A tyrosine on one of the target's helices sat in the middle of this binding site, with the nanobody's framework, CDR2 and CDR3 gathered around it. The target was glutamyl-tRNA synthetase from Lactobacillaceae, possibly just one domain of it. Every structure and effect described here came from computer prediction, not measurement.

Target: MPYKLKVKTDGKETIYERKEAPMLENLLDALKVQRQEIVMYSDPKKLPTDKDNERLLSLRAEFAANFWKNGLTKKDVLSGVTAIEGLTSIVNAINETLGSPLSEDDLEEKKDNEKPKK

Starting nanobody: EVQVVESGGGLVQPGGSLRLSCAASGFTVPPVKINWGWYRQAPGNQHERVAIILYNGITFYPDSVKGRFTISRDNAKNTGYLQMNSLKSEDTAVYYCAASDVLNPARFYWGQGTQVTVSS

Backbone model:
Amino acid sequence: MPYKLKVKTDGKETIYERKEAPMLENLLDALKVQRQEIVMYSDPKKLPTDKDNERLLSLRAEFAANFWKNGLTKKDVLSGVTAIEGLTSIVNAINETLGSPLSEDDLEEKKDNEKPKK
Amino acid sequence: EVQVVESGGGLVQPGGSLRLSCAASGFTVPPVKINWGWYRQAPGNQHERVAIILYNGITFYPDSVKGRFTISRDNAKNTGYLQMNSLKSEDTAVYYCAASDVLNPARFYWGQGTQVTVSS
């Protein structure tokens, strides 16, 4: 299915589309996001900080610019993608690139049966 | 608007077990996109995270509880759990549930805490 991202620039909304599967370059960017998610929780005596969130958001925006292409820049993503709907589209694309899509169909009607890895 | 409420604390003998529950409401994302954490604090000590399960299933435990504590969740109930086995006196603390969503994971919403006391 095509991946879509709505981006608002100067009051105009553009829908970026990607029809092809994620490529290895997208995987490299997605792995950086995953590493930041791991690192920000690595010390059990420290809370994650606003800077951890800022770095995570920056890496997600970098992924999006390289994933949707077509002149889309990281700056355009940060300024024009909505904080809930748009960011969710980016997170879903990252998770699919990593081969770990969220199991959203299980949340409304069934118990979560996911097990810890190992 | 986001609310997080713990339950299940109490007094238990060394070697015993307790299960803590954490109910969440008010998040704008589906429960499958929620991170669940459990922190504890004993008087005079810094807080310590004893378990976290991220939305993508990744878990972390510090060595002090690894093998004894298990974090889990029930997305249908929007609830996180901490199973605590082989409890020791040093596990005595107030335990706090912390929940965040995948979109803003450093913004934890905290419960009020539930007391766990391990004493003979």
């Amino acid at each position: 299915m095509p991946y879509k991202l709505k981006v608002k620039t100067d009051g105009k909304e553009t829908i970026y589309e990607r029809k092809e599967a994620p490529m290895l370059e997208n995987l490299l960017d997605a792995l950086k996001v995953q590493r930041q998610e791991i690192v920000m929780y690595s010390d059990p005596k420290k809370l994650p900080t606003d800077k951890d969130n800022e770095r995570l958001l920056s890496l997600r925006a970098e992924f999006a610019a390289n994933f949707w292409k077509n002149g889309l820049t990281k700056k355009d993503v940060l300024s024009g993608v909505t904080a809930i709907e748009g960011l969710t589209s980016i997170v879903n694309a990252i998770n699919e690139t990593l081969g770990s899509p969220l199991s959203e169909d299980d949340l409304e009607e069934k118990k979560d049966n996911e097990k810890p890895k190992k | 608007e986001v609310q997080v409420v713990e339950s299940g604390g109490g007094l238990v003998q060394p070697g015993g077990s307790l299960r803590l529950s954490c109910a969440a409401s008010g998040f704008t994302v589906p429960p499958v996109k929620i991170n669940w954490g459990w922190y504890r604090q004993a008087p005079g000590n810094q807080h310590e995270r004893v378990a976290i399960i991220l939305y993508n299933g990744i878990t972390f435990y510090p060595d002090s509880v690894k093998g004894r504590f298990t974090i889990s969740r029930d997305n249908a109930k929007n609830t996180g759990y901490l199973q605590m086995n082989s409890l020791k006196s040093e596990d005595t603390a107030v335990y706090y549930c912390a929940a965040s969503d995948v979109l803003n994971p450093a913004r934890f919403y905290w419960g009020q805490g539930t007391q766990v006391t391990v004493s003979s």

Numbering runs sequentially along each chain, with no antibody scheme, which makes that tyrosine Tyr41. Each step was compared with the baseline, the best design up to that point.

## Step 1: V102A

The binder's Val102, in CDR3, hydrogen-bonded through its backbone to target Arg60. The swap V102A scored above the start and became the baseline. The backbone bond survived while the pose shifted: binder Tyr55 traded its bond to target Asn95 for contact with Val91, and binder Pro105 left target Met40. The smaller side chain may have let the loop settle differently.

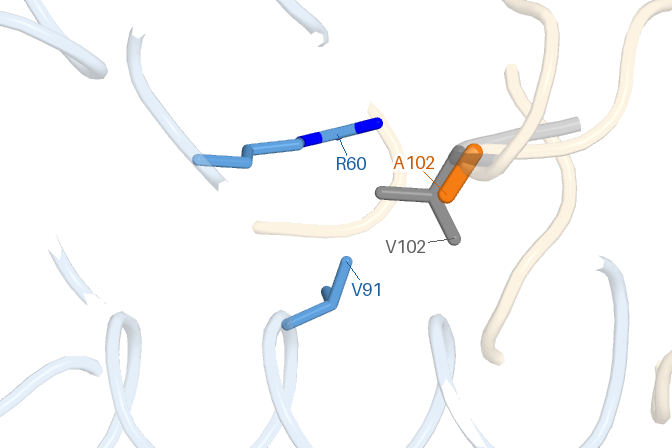
V102A near target Arg60 and Val91, with the old side chain gray, the new one orange and target residues blue. Throughout, dashed lines are the polar contacts of just the one model drawn; the text counts only contacts that most of the models share.

## Step 2: F60I

F60I replaced a CDR2 ring that lay against target Ile38 and Tyr41. The variant was expected to be a stronger binder and was carried forward. Isoleucine kept only the Ile38 contact, but in the shifted pose binder Leu54, Ile58 and Pro105 met target Glu37, Ile38 and Met40, respectively. Removing the ring probably helped these residues fit.

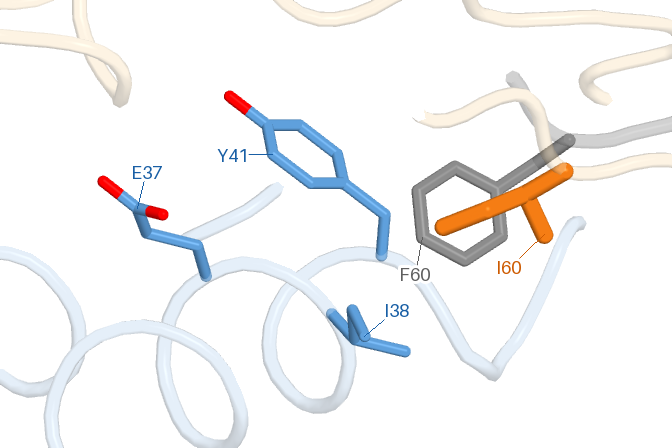
F60I beside target Glu37, Ile38 and Tyr41.

## Step 3: K33H, L103V, A106H

In CDR1, Lys33 hydrogen-bonded to target Asn92. In CDR3, Leu103 touched target Ile84 and Leu87, and Ala106 touched Pro48 and Asn53. Swapped together, they scored far below the baseline. His33 only grazed target Thr88, Val103 kept just Leu87, and His106 bonded to Asp50 but lost the backbone bond to Asn53. Any of these losses could have contributed.

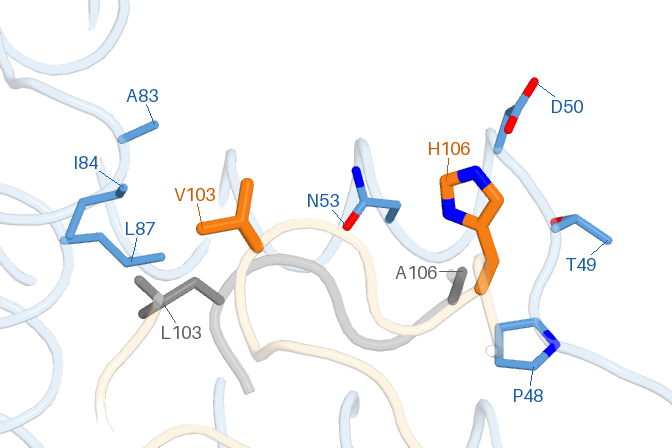
L103V and A106H among target Pro48, Asp50, Asn53, Ile84 and Leu87.

## Step 4: L103F

L103F enlarged the leucine resting on target Ile84 and Leu87. A weaker binder was expected, so leucine stayed. The ring reached target Leu87, Thr88 and Val91 but left Ile84 as the pose moved. Although phenylalanine suits a largely nonpolar patch, this version of the loop may have positioned it poorly.

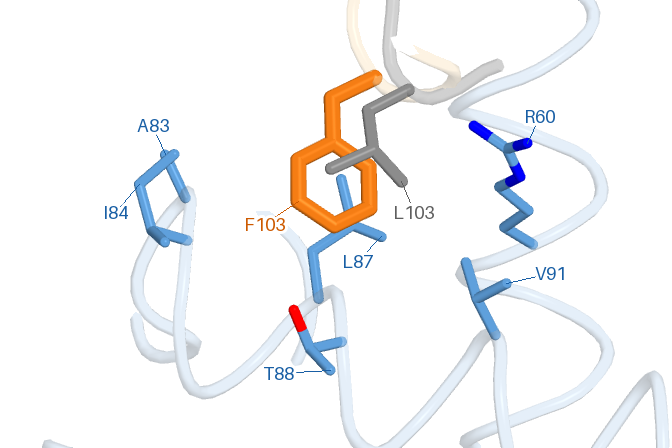
L103F facing target Ile84, Leu87, Thr88 and Val91.

## Step 5: Y55H

Tyr55, in CDR2, leaned on target Glu37 and Val91, with hydrogen bonds to Glu37 and, in this baseline, Asn95. Y55H scored about level and was not kept. Histidine held only the Glu37 bond, which suggested that the tyrosine's other contacts added little.

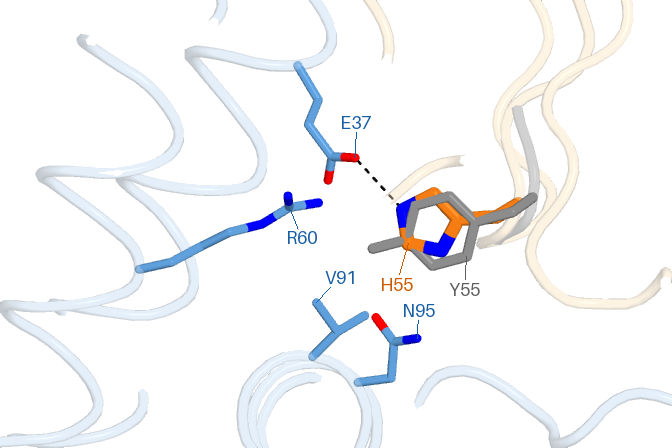
Y55H with target Glu37, Arg60, Val91 and Asn95.

## Step 6: S100R

S100R put a long, charged side chain where a CDR3 serine had just brushed target Tyr41. This was expected to be a much weaker binder. Arginine bonded to target Tyr41 and Asn53, but the pose shifted: binder Pro105 lost Met40 and its backbone bond to Tyr41, and binder Leu103 slid off Ile84. Making room for arginine apparently cost more than its bonds repaid.

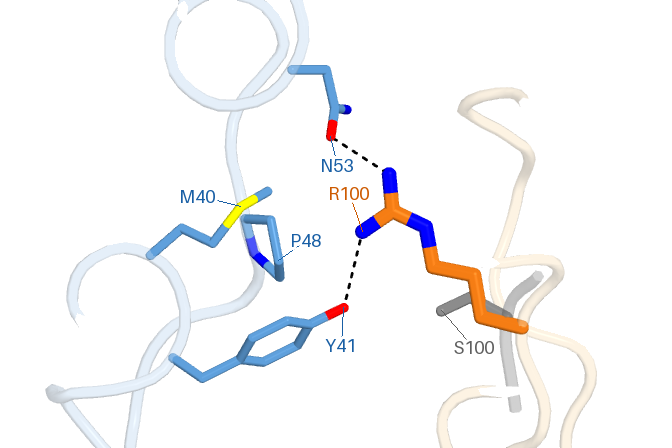
S100R amid target Met40, Tyr41, Pro48 and Asn53.

## Step 7: L54R, I58W, P105R

Three nonpolar binder residues changed at once. Leu54 had touched target Glu37 and Tyr41, Ile58 had touched Gln34 and Ile38, and Pro105 had rested on Met40 and Leu56. The combination scored far below the baseline. It could not be placed reliably on the target, so crowding by three larger side chains was only a guess at the cause.

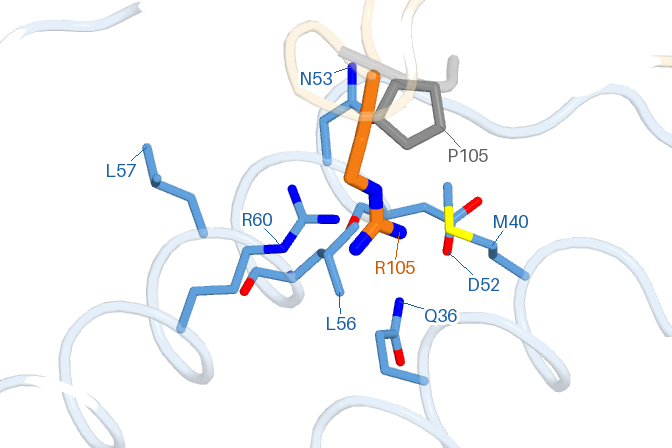
P105R, with the variant overlaid on the earlier design's pose, near target Met40, Asn53, Leu56 and Arg60.

## Step 8: D101S, L103F, F108P

All three swaps fell in CDR3. Asp101 had no consistent partner, Leu103 lay on target Ile84 and Leu87, and Phe108 lay on Tyr41 and Pro48. The trio scored above the baseline and replaced it.

Phe103 now covered target Ile84 as well as Leu87, Thr88 and Val91. Binder Arg107 gained a salt bridge to target Asp50, while binder Pro105 met Asn53 and lost its bond to Tyr41. Neither Ser101 nor Pro108 made a lasting contact. Since L103F alone had scored below its baseline, one or both companions probably helped, perhaps by reshaping the loop.

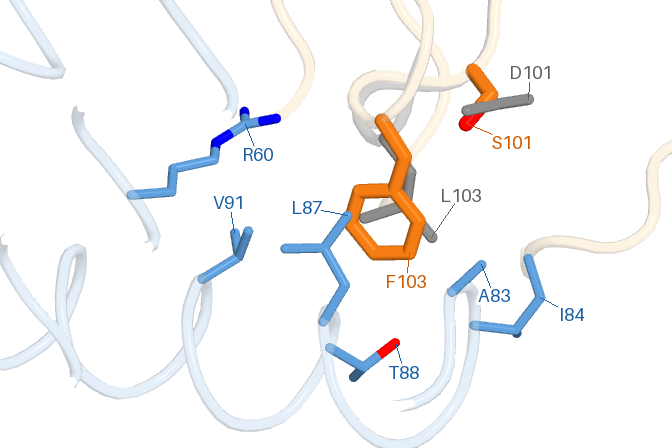
L103F and D101S with target Arg60, Ile84, Leu87, Thr88 and Val91.

## Step 9: N56L, I58L, S100E

Before these swaps, binder Asn56 hydrogen-bonded to target Glu37, Ile58 contacted Gln34 and Ile38, and Ser100 skimmed Tyr41. The new design was expected to be a weaker binder and was dropped. Leu56 gave up the bond and touched target Asn95, Leu58 kept only Ile38, and Glu100 bonded to Tyr41. The lost CDR2 contacts or another charge at position 100 could have been responsible.

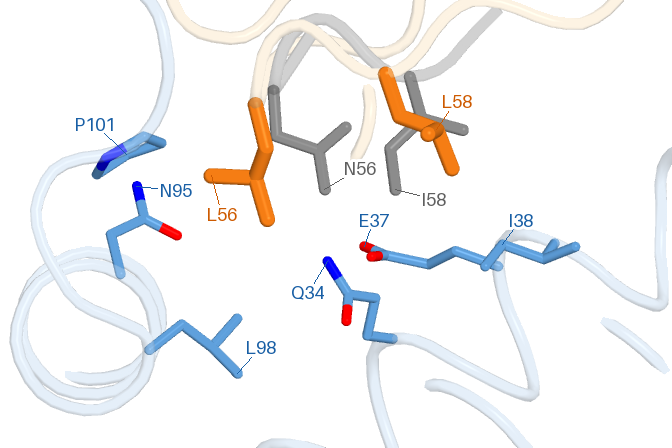
N56L and I58L near target Gln34, Glu37, Ile38 and Asn95.

## Step 10: F103I, N104D, R107N

Binder Phe103 had spanned the patch around target Leu87, Asn104 had bonded to Asn53, and Arg107 had paired with Asp50. With all three swapped, the design scored below the baseline. Ile103 reached only Leu87, Asp104 kept the bond, and Asn107 formed no salt bridge. Reduced nonpolar coverage was a plausible cause, though no swap was tested alone.

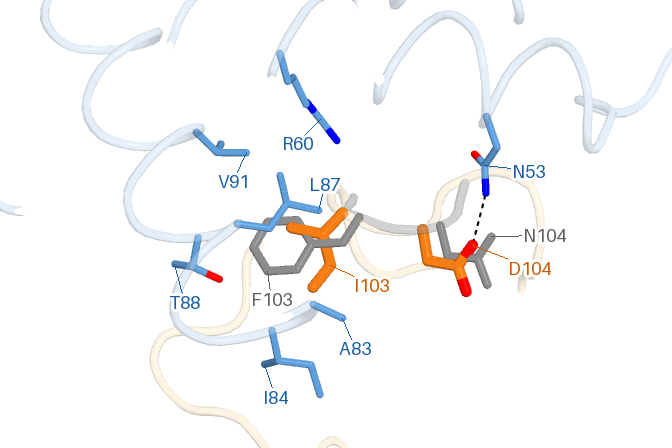
F103I and N104D with target Asn53, Ile84, Leu87, Thr88 and Val91.

## Step 11: R107K

R107K preserved the positive charge of the CDR3 residue paired with target Asp50. Predicted binding was essentially unchanged, and arginine stayed. Lysine found no regular partner, and binder Gln46 lost its bond to the backbone of target Lys45. The salt bridge seemed dispensable, as such pairs often are when water competes for them.

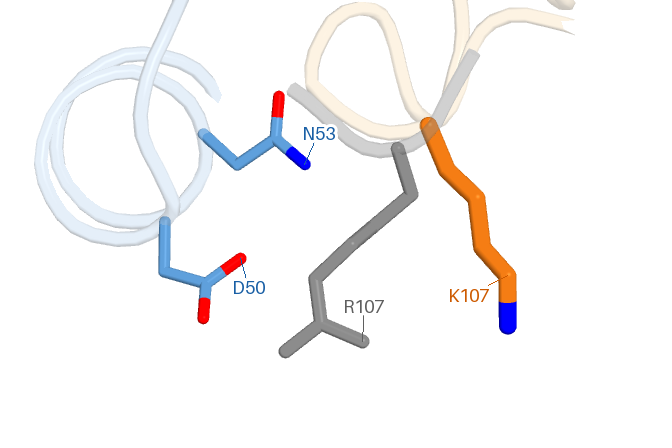
R107K beside target Asp50 and Asn53.

## Step 12: I60W

I60W placed the largest aromatic side chain where binder Ile60 met target Ile38. It scored below the baseline. Tryptophan left Ile38 for target Pro44, which in turn lost its contact with binder Pro62. Together with the earlier phenylalanine, this suggested that rigid rings fitted poorly here.

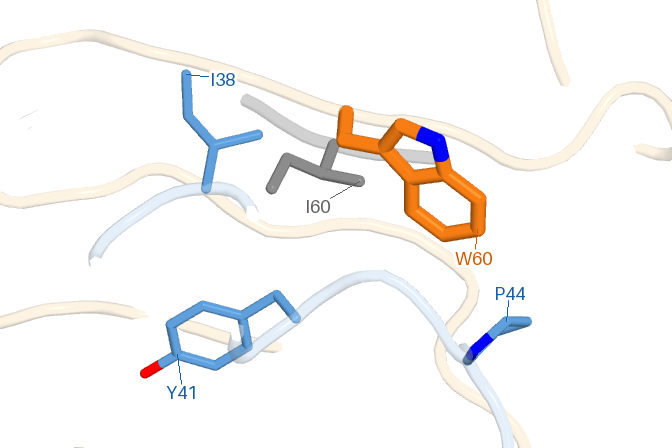
I60W with target Ile38, Tyr41 and Pro44.

## Step 13: P105Q

In CDR3, Pro105 nestled against target Met40, Asn53 and Leu56. P105Q scored on a par with the baseline, which stood. Glutamine kept Met40 and hydrogen-bonded to target Glu37, Tyr41 and, through its backbone, Asn53. The new bonds may only have offset lost packing and the cost of stripping water from an amide.

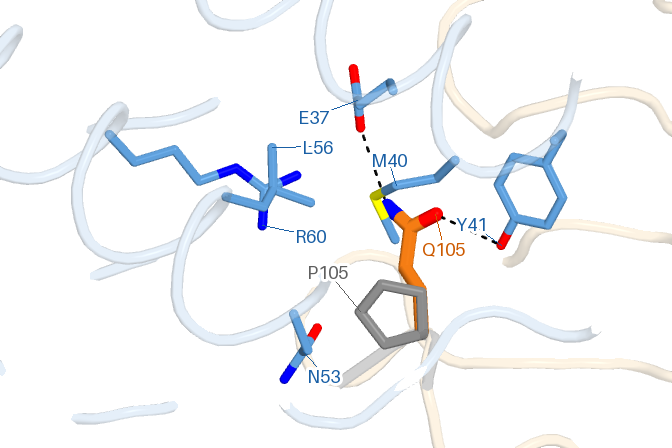
P105Q among target Glu37, Met40, Tyr41, Asn53 and Leu56.

## Step 14: A106S

A106S added a hydroxyl to a CDR3 alanine that touched target Pro48, Thr49 and Asn53, with a backbone bond to the last. Neither a stronger nor a weaker binder was expected, and alanine remained. Serine kept only Thr49 and bonded to target Asp50, seemingly an even trade.

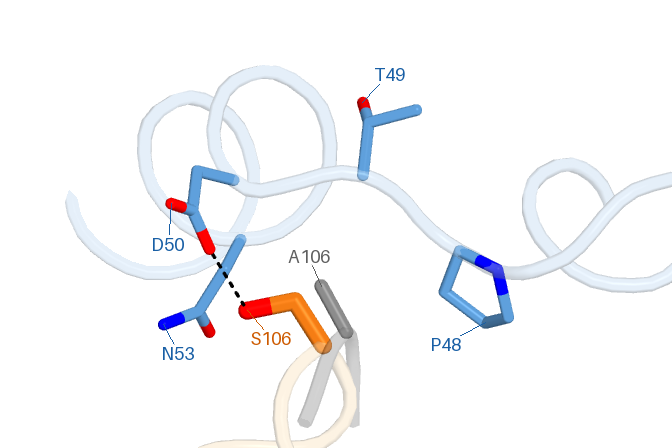
A106S next to target Pro48, Thr49, Asp50 and Asn53.

## Step 15: N104I

N104I exchanged the binder amide that bonded to target Asn53 for a nonpolar side chain. The variant scored about the same and was set aside. Isoleucine scarcely reached Asn53, and binder Pro105 and Ala106 stopped pressing against it too. These particular contacts evidently counted for little.

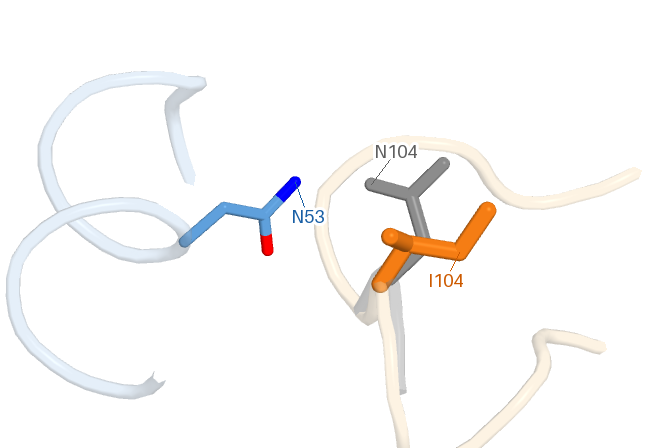
N104I opposite target Asn53.

## Step 16: I60M

I60M made the CDR2 side chain on target Ile38 longer and unbranched. It roughly matched the baseline, so isoleucine was retained. Methionine touched both Ile38 and Tyr41, as phenylalanine once had. Its flexibility may have let it do so without the cost of a ring.

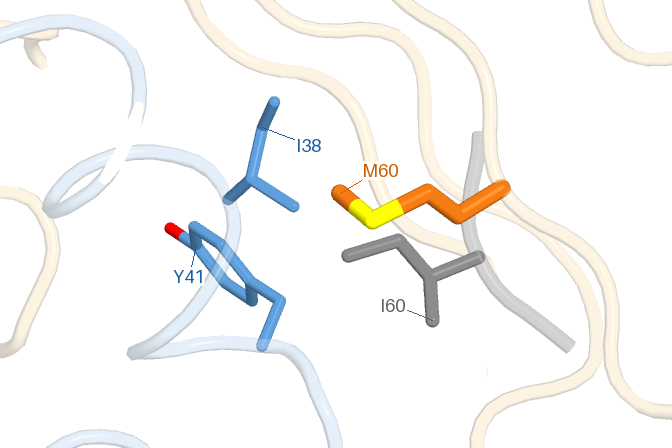
I60M against target Ile38 and Tyr41.

## The best design

The design from step 8 was best overall, carrying F60I, D101S, V102A, L103F and F108P. It scored far above the start, and its interface was predicted with confidence.

Final nanobody: EVQVVESGGGLVQPGGSLRLSCAASGFTVPPVKINWGWYRQAPGNQHERVAIILYNGITIYPDSVKGRFTISRDNAKNTGYLQMNSLKSEDTAVYYCAASSAFNPARPYWGQGTQVTVSS

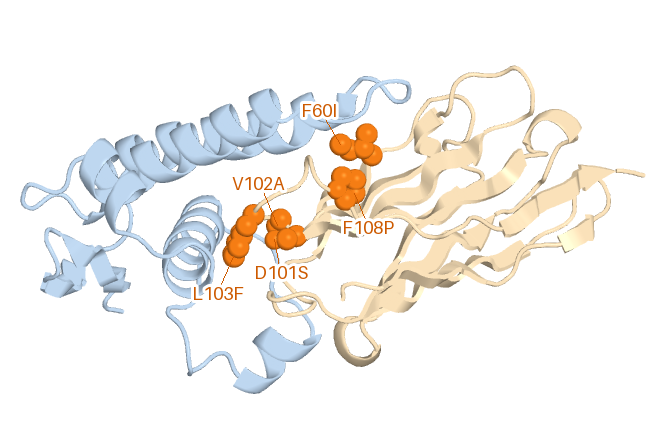
The final complex, with the target pale blue, the binder pale orange and side chains that differ from the start as orange spheres.

## What this target wanted

The predictions favored broad, mostly nonpolar coverage edged with hydrogen bonds. Binder Arg49, Ile52 and Leu54 surrounded target Tyr41, with Arg49 also bonding to the target's backbone, while framework Tyr39 and Trp110 met target Leu47. Binder Lys33 bonded to target Asn92, and binder Tyr55 and Asn56 to Glu37. Most of these were never varied alone, so their individual worth remained open.

Against target Ile38, the predictions preferred isoleucine or methionine at binder position 60 to an aromatic ring. In CDR3 they favored alanine over valine at 102, and phenylalanine at 103 across target Ile84, Leu87, Thr88 and Val91, but only in the loop that also carried Ser101 and Pro108. Positions 55 and 104 through 107 each tolerated a single swap without gain.

The predictions argued against long, charged side chains at binder position 100 and against enlarging 54, 58 and 105 together. Valine and isoleucine at 103 appeared only in lower-scoring combinations. Extra hydrogen bonds were a poor guide: no variant that added one to target Tyr41 scored above its baseline.